# Tuning a nanobody against a Filifactor alocis protein

A tryptophan set in a helix is the most distinctive residue of this site. Around it lie a helical leucine, strands bearing phenylalanines and an isoleucine, and loops rich in glutamate. The target is a PF08974 domain protein from Filifactor alocis, possibly just one domain of it, and the binder is a 117-residue nanobody (VHH).

Target sequence: MGIIANYNYLSNKDLKELKTFYSEKNEAFKETEEVNSDVKISLDLDKMWDVLHFVLTGTSGSEPIKNNPLSEAILGVTFIEEVEEFLSYTEKVRIQDIVSALRHFDIETAMETFSMKECQIANLYPDIWNDKEETDEIKEELTDYFYKLKDFYQKILEVNGNVTITIC

Starting nanobody: QVQLQESGGGLVQPGGSLRLSCAASGFTLSDAANRWYRQAPGEEREFVAFIKRNGDSTNYADSVKGRFTISRDNGKNTLYLQMNSLKPEDTAVYFCVARRNPLGESWGQGTQVTVSS

The two are predicted to dock like this:
């Protein structure tokens, strides 16, 4: 089974409830509650979140980079560790910084230097880096996901929203 | 290379105490949430204790609450489990676990704790 990253709009009300629910319960086996909102802004990065983090920051998503808006775009700012599944959120005050960082990132130039060998050396998830025949398709997919990521955060900014991220 | 190494297990009488240690190498424990799990023969793994990565919150399974204490020494990069008032049902292999991110957890090899007369 794959480890898939999902990004969702998070209202101020739901953010407040999320913080309250998990801060008052310290059990490691809490089930992750799904956020349900009338505003439907979402993104599914499928399994490509680790390699996209690597393309954006130079390191695997296994190593979140504190105070780095490109790392935060993939992994979020605040981690809810009380659950075993990955759950994070980003408050609206940080979204403009993330949008700005994504706007300044040149995915086309990054894809010119993209290397399957570097991904293999970095042990990126998923383990697909030995199949050199797939390089051009992977680069096209990464470019498409990058633009979807950029569009997602832009839409969040436009509605002054927060973001929740699940990777499971 | 990331490694977790447990130590401190052994044979102890009911009512006794043990302190388990889990030394981490290749990464910093305070960059991850840390947990203790245990597994008795033929049983599923059971949550025991949790400490948040910044250290400000802990939690315990009901079966050990009040008897076990999880702690971490960041200077030694070592996680601890102080086990007091041990009972025969605490007999298990104890594993330390560090979860840095979504790419999975790092597990130690386990240390045996046996509580018997």
């Amino acid at each position: 089974m794959g480890i898939i990253a999902n990004y969702n709009y998070l209202s101020n009300k739901d953010l407040k409830e999320l913080k309250t629910f998990y801060s008052e319960k310290n059990e490691a086996f809490k089930e992750t509650e799904e956020v349900n909102s009338d505003v439907k802004i979402s993104l599914d990065l499928d399994k490509m979140w680790d390699v996209l983090h690597f393309v954006l920051t130079g390191t695997s998503g296994s190593e979140p980079i504190k105070n780095n808006p490109l790392s935060e775009a993939i992994l979020g700012v605040t981690f809810i560790e009380e659950v075993e599944e990955f759950l994070s959120y980003t408050e609206k005050v940080r979204i403009q910084d993330i949008v700005s960082a994504l706007r300044h990132f040149d995915i086309e130039t990054a894809m010119e230097t993209f290397s399957m060998k570097e991904c293999q050396i970095a042990n990126l998830y998923p383990d697909i880096w030995n199949d050199k025949e797939e390089t051009d398709e992977i680069k096209e997919e990464l470019t498409d996901y990058f633009y979807k990521l950029k569009d997602f955060y832009q839409k969040i900014l436009e509605v002054n929203g927060n973001v929740t991220i699940t990777i499971c | 290379q990331v490694q977790l190494q447990e130590s401190g297990g052994g044979l102890v009488q009911p009512g006794g105490s043990l302190r388990l240690s889990c030394a981490a190498s290749g990464f910093t424990l305070s960059d991850a949430a840390n947990r203790w799990y245990r597994q008795a023969p033929g049983e599923e793994r059971e949550f025991v204790a949790f400490i948040k990565r910044n250290g400000d919150s802990t939690n315990y399974a009901d079966s050990v609450k009040g008897r076990f204490t999880i702690s971490r020494d960041n200077g030694k990069n070592t996680l601890y489990l102080q086990m007091n008032s041990l009972k025969p049902e605490d007999t298990a292999v104890y594993f330390c676990v560090a979860r840095r991110n979504p790419l999975g957890e790092s597990w130690g090899q386990g240390t045996q704790v046996t509580v018997s007369s």

All structures here are modelled, and their binding effects are computed rather than measured. Numbering runs sequentially along each chain and follows no antibody scheme. Each step mutates the best design so far, called the reference, and is compared with it. Mutated positions always belong to the nanobody.

## 1. Positions 35 and 101

If we introduce R to K at position 35 and N to S at position 101, predicted binding holds steady. The CDR1 mutation keeps a positive charge, and the CDR3 mutation keeps a small polar side chain. Neither the start nor this variant settles into a reliable pose, so there are no contacts to compare. The start remains the reference.

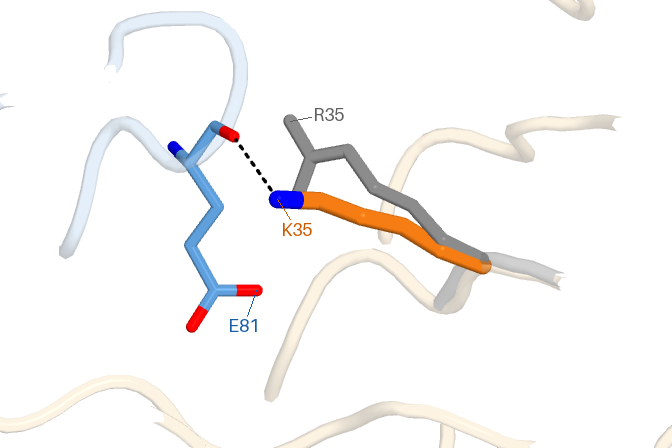
R to K at position 35 near target E81, with the old binder laid onto the new pose; close-ups show the old side chain in gray, the new in orange and target residues in blue. The close-ups each come from a single predicted structure, whose polar contacts are dashed; only those that persist from model to model count as bonds in the text.

## 2. Positions 50 and 102

Think of F to G at position 50 with P to I at position 102 as a downgrade to predicted binding. CDR2 loses an aromatic ring, while CDR3 trades a rigid proline for a branched hydrophobic residue. Both changes could loosen the backbone, but without a dependable pose the cause stays open. Neither is kept.

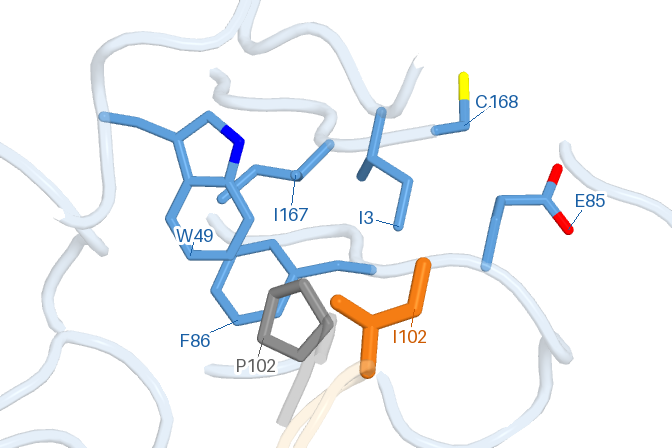
P to I at position 102, with target I3, W49, F86 and I167.

## 3. Positions 52 and 100

K to E at position 52 and R to F at position 100 make the nanobody bind worse in the model. Positive charges disappear from CDR2 and CDR3, and a negative one arrives. That plausibly suits a glutamate-rich surface poorly, though the docking is too uncertain to confirm it. The reference stands.

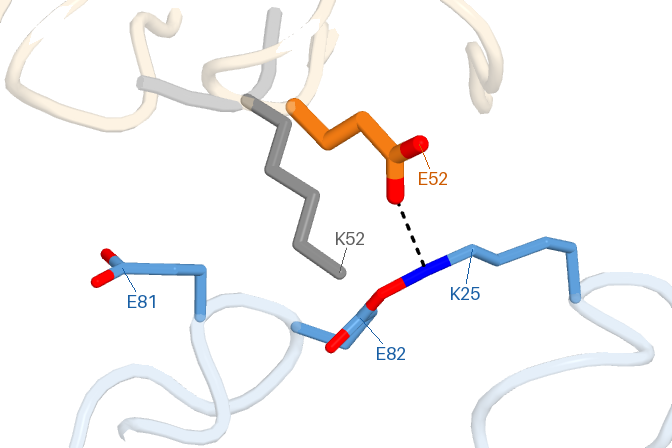
K to E at position 52, with target K25, E81 and E82.

## 4. Positions 99 and 101

The variant with R to S at position 99 and N to R at position 101 is expected to associate about as readily as the reference. This time CDR3 has contacts we can read. R101 hydrogen-bonds to the backbone of target V83 and E85 and rests against E84, E85 and F86, while S99 makes no lasting contact. A describable interface is not automatically a better one, and the pair is not carried forward.

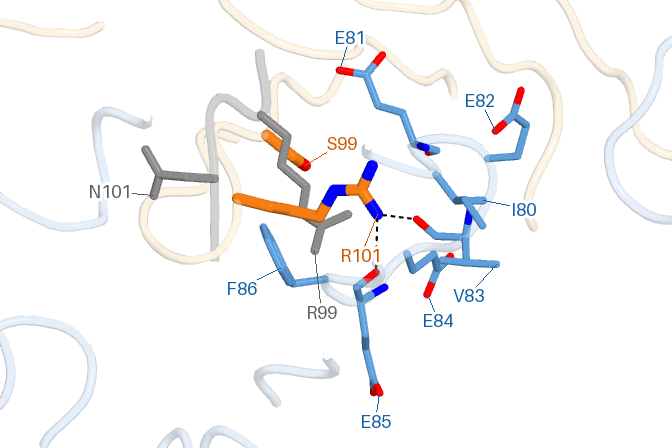
R to S at position 99 and N to R at position 101, beside target residues I80 through F86.

## 5. Position 50

With F to I at position 50, the prediction is looser binding. This CDR2 residue stays hydrophobic but becomes smaller and branches right next to the backbone. No trustworthy pose shows why that hurts, although greasiness alone is apparently not enough here. F50 stays.

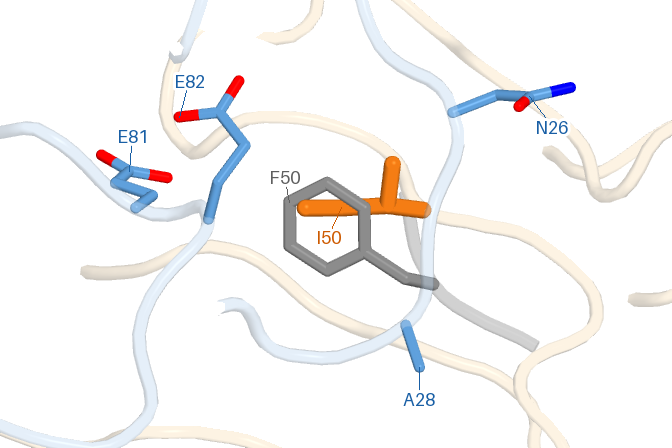
F to I at position 50, with target N26, A28, E81 and E82.

## 6. Positions 35 and 100

R to H at position 35 plus R to N at position 100 amounts to a neutral change in computed binding. Arginines in CDR1 and CDR3 give way to shorter, largely uncharged polar residues, and the placement remains uncertain. Losing positive charge therefore carries no automatic penalty in this background. The reference is unchanged.

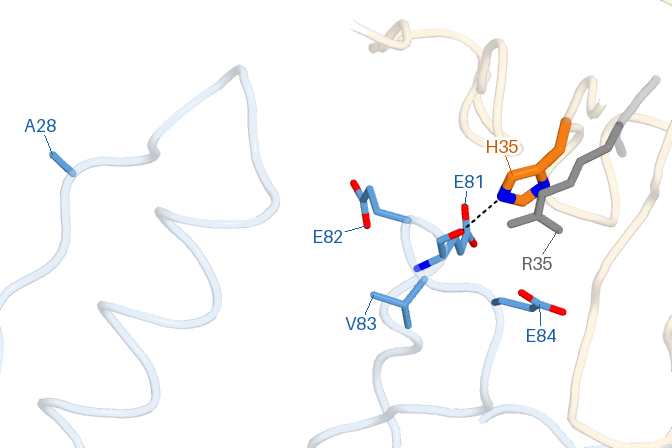
R to H at position 35, with target A28 and E81 through E84.

## 7. Position 50

F to G at position 50, now alone, makes the nanobody a poorer predicted binder. There is still no clear pose, but removing this side chain is enough to do harm. The loss in step 2 therefore tells us little about isoleucine at 102. The mutation is dropped.

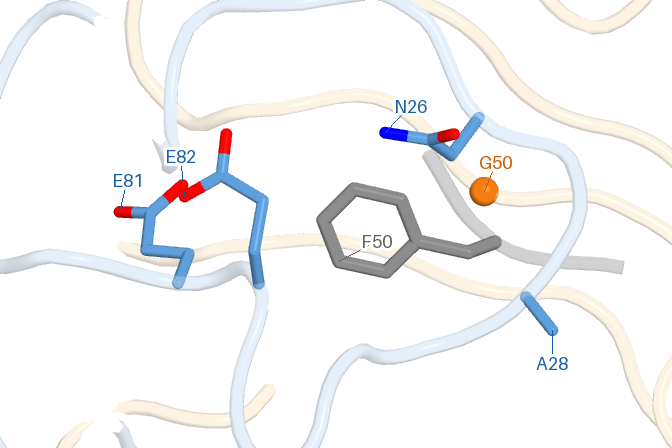
F to G at position 50, with target N26, A28, E81 and E82.

## 8. Position 33

The variant carrying A to N at position 33 should associate less readily than the reference, according to the model. A small CDR1 methyl group becomes a larger polar amide. Crowding or an unsatisfied hydrogen-bonding group could be responsible, but no reliable contacts settle the matter. A33 stays.

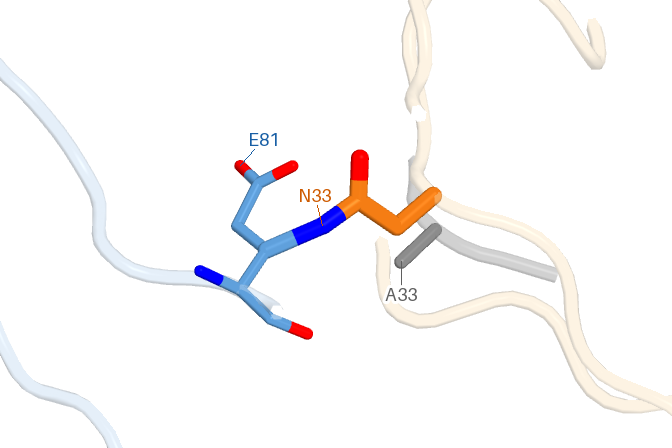
A to N at position 33, with target E81.

## 9. Positions 58 and 102

Introduce T to S at position 58 and P to D at position 102, and predicted binding loosens. The first only trims a methyl group from CDR2. The second puts a negative charge in place of a nonpolar ring in CDR3, making it the likelier suspect on chemistry alone. The pose is again unresolved, and both are discarded.

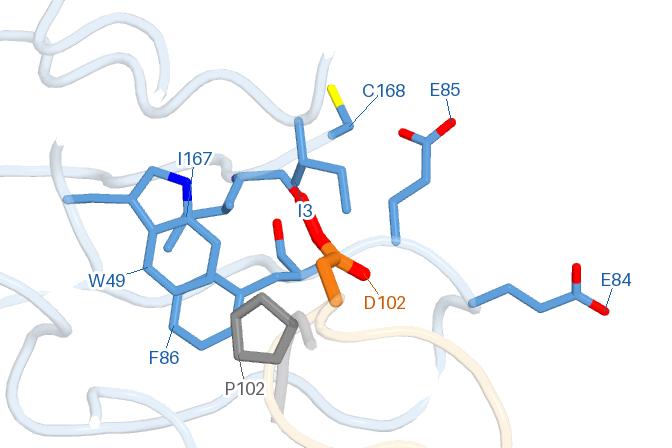
P to D at position 102, with target W49, E84, E85, F86 and I167.

## 10. Positions 50 and 101

Think of F to L at position 50 with N to G at position 101 as a large upgrade to predicted binding. Where the start has no reliable pose, this variant has a defined interface. L50 in CDR2 lies against target A28 and E82, and G101 in CDR3 just grazes S62, P64 and F86.

Leucine may offer a shape that phenylalanine, isoleucine and glycine cannot. Glycine at 101 may let CDR3 bend close to the target. Neither mutation is tested alone, so the credit belongs to the pair, and this variant becomes the reference.

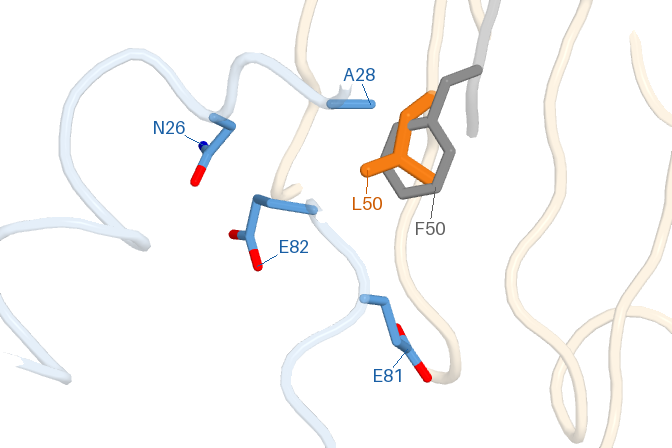
F to L at position 50, with target N26, A28, E81 and E82.

## 11. Positions 53 and 58

R to Y at position 53 and T to S at position 58 make the nanobody bind worse in the prediction. In CDR2, R53 leans on target F79 and E81, with both a backbone hydrogen bond and a salt bridge to E81. Y53 keeps the packing and hydrogen bond and also reaches K66, but cannot form the salt bridge. Nanobody L50 loses touch with target A28 as well.

Position 58 has no persistent contact either way, so the missing charge pair is the more plausible cause. Neither mutation is kept.

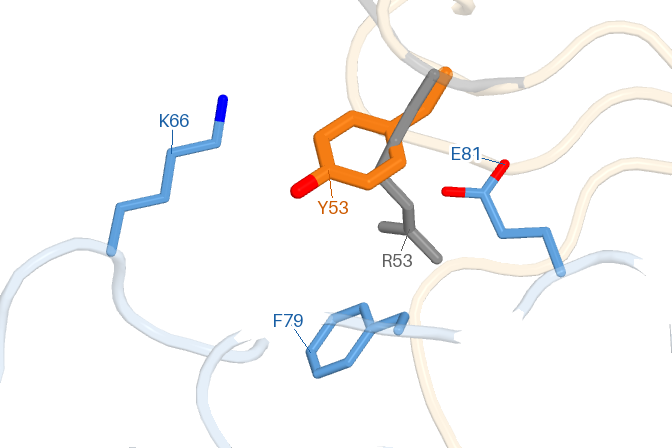
R to Y at position 53, with target K66, F79 and E81.

## 12. Positions 101 and 103

With G to V at position 101 and L to I at position 103, the nanobody is expected to associate far less readily than the reference. Beforehand, G101 skims target S62, P64 and F86, while L103 nestles against W49, S62 and Y125. Afterwards there is no convincing pose.

Both new residues branch next to the backbone, which could restrict CDR3 or spoil its fit against the aromatic rings. We cannot separate their effects, and the reference stands.

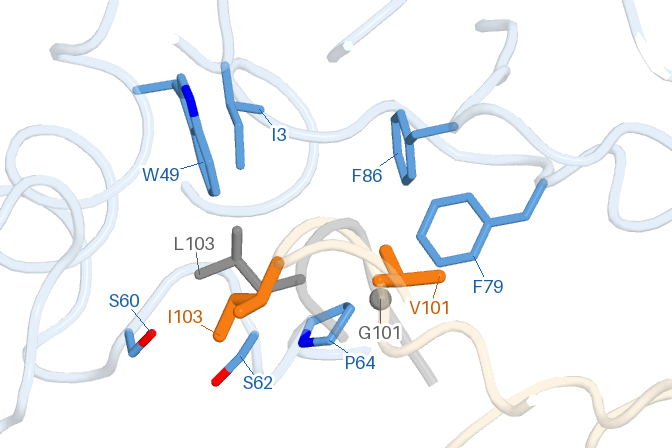
G to V at position 101 and L to I at position 103, with target I3, W49, S62, P64 and F86.

## 13. Position 104

If we introduce G to N at position 104, we get tighter predicted binding. G104 has no regular partner on the target, whereas N104 sits against target S62 and hydrogen-bonds to its backbone. A short amide is well suited to picking up an exposed peptide group in a loop.

Elsewhere, nanobody F47 and L50 lose their packing with target A28, and nanobody N59 loses a hydrogen bond to the target K25 backbone. The new CDR3 anchor seems to outweigh those losses. N104 joins the reference.

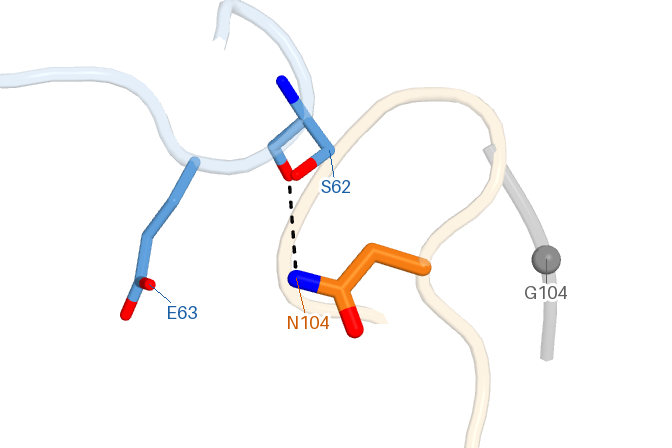
G to N at position 104, with target S62 and E63.

## 14. Position 102

P to S at position 102 is a severe downgrade to computed binding. P102 fits among target W49, S62, L75, F86 and I167, a mostly hydrophobic pocket. With serine, the model no longer finds a dependable pose.

Proline probably supplies both a nonpolar plug and a fixed bend in CDR3, and serine offers neither. The earlier isoleucine and aspartate variants fit that reading, though each includes a second mutation. P102 stays.

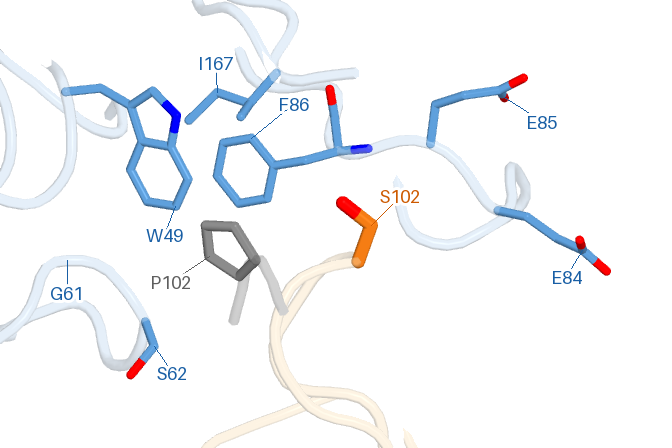
P to S at position 102, with the variant laid onto the earlier design's pose near target W49, S62, F86 and I167.

## 15. Positions 31 and 100

D to L at position 31 and R to H at position 100 make the nanobody bind far worse in the model. D31 in CDR1 forms a salt bridge with target K66, and R100 in CDR3 forms one with target E63. Both vanish: L31 finds no stable partner, and H100 only brushes S62 and P64.

These charge pairs likely hold the same target loop, though their shares of the loss are unknown. Replacing R100 is tolerated in step 6, but that background has no settled pose to disrupt. Both mutations are rejected.

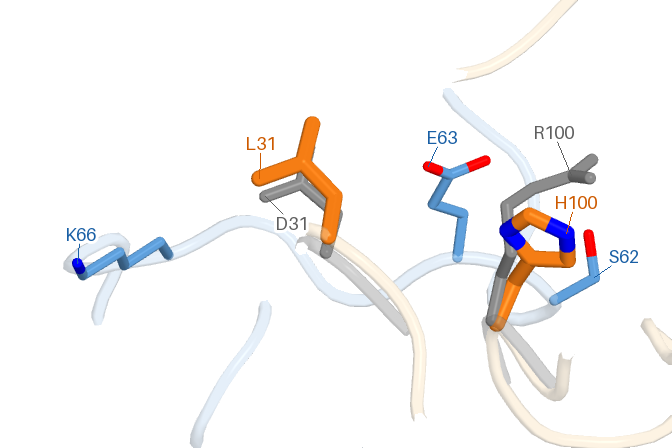
D to L at position 31 and R to H at position 100, with target S62, E63 and K66.

## 16. Positions 54 and 99

The variant with N to G at position 54 and R to Q at position 99 is predicted to associate more readily than the reference. Position 54 in CDR2 has no sustained target contact before or after. In CDR3, R99 hydrogen-bonds to the backbone of target E84, whereas Q99 makes only glancing contact with that residue.

The contacts do not explain the gain. Glycine might ease a CDR2 turn, or glutamine might sit more comfortably within CDR3, but both are guesses. The pair enters the reference together.

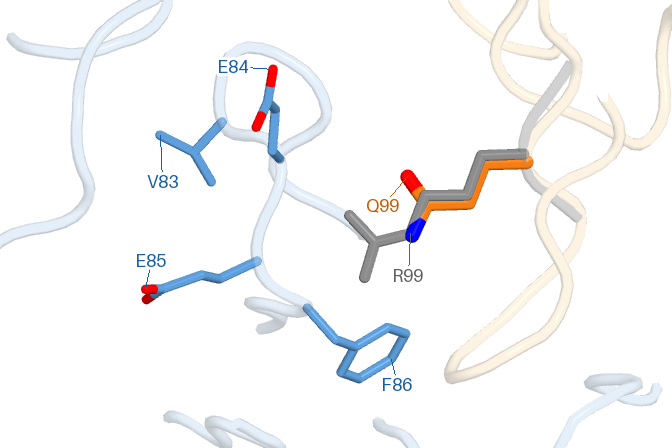
R to Q at position 99, with target V83 through F86.

## 17. Positions 31 and 104

Introducing D to Q at position 31 and N to L at position 104 gives looser predicted binding. Neutral Q31 loses the salt bridge to target K66 and gains no steady replacement. L104 gives up the packing and backbone hydrogen bond with target S62 and merely grazes E84.

Either loss could account for the result, since each removes a polar anchor to the same loop. The reference stands.

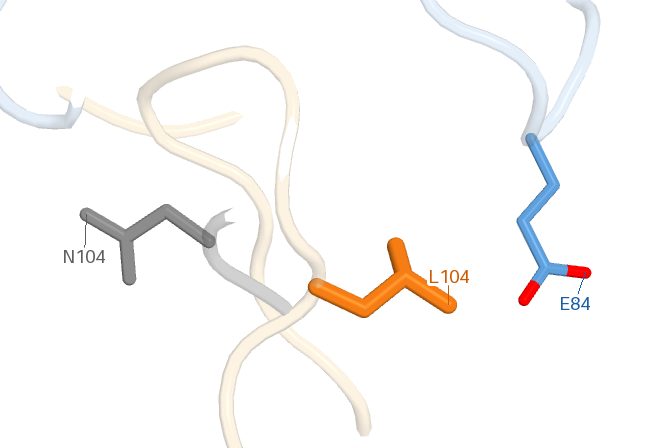
N to L at position 104 near target E84, with the old binder laid onto the new pose.

## What this target wants

The best design is the one from step 16, carrying L50, G54, Q99, G101 and N104. It is predicted to bind far better than the start, with a confidently modelled interface.

Final nanobody: QVQLQESGGGLVQPGGSLRLSCAASGFTLSDAANRWYRQAPGEEREFVALIKRGGDSTNYADSVKGRFTISRDNGKNTLYLQMNSLKPEDTAVYFCVAQRGPLNESWGQGTQVTVSS

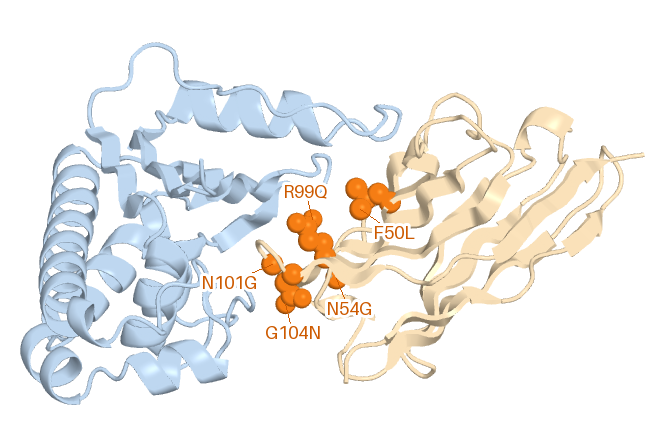
The whole final complex, with the target pale blue, the nanobody pale orange and side chains that differ from the start as orange spheres.

The predictions favor a compact, nonpolar CDR3 tip at target W49. Nanobody P102 fills the pocket shared with L75, F86 and I167, and nanobody L103 covers target I3, W49 and Y125. Glycine precedes them at 101, and an asparagine at 104 bonds to the target S62 backbone.

Around that core, they favor matched charges. Nanobody D31 pairs with target K66, R100 with target E63, R53 with target E81, and K52 with target E82. Nanobody L50 packs against target E81 and E82, and the small A33 against E81. Hydrogen bonds complete the modelled interface, from nanobody R35 to the target E81 backbone, framework Y37 to target E84, and nanobody N59 to the backbone of target E24 and K25. G54 and Q99 are favored as a pair, for reasons that remain unclear.

The clearest things to avoid are serine at 102, asparagine at 33, and glycine or isoleucine at 50. On the less direct evidence of paired mutations, the predictions also discourage valine at 101 with isoleucine at 103, leucine at 104, and removing the charges at 31, 52, 53 or 100.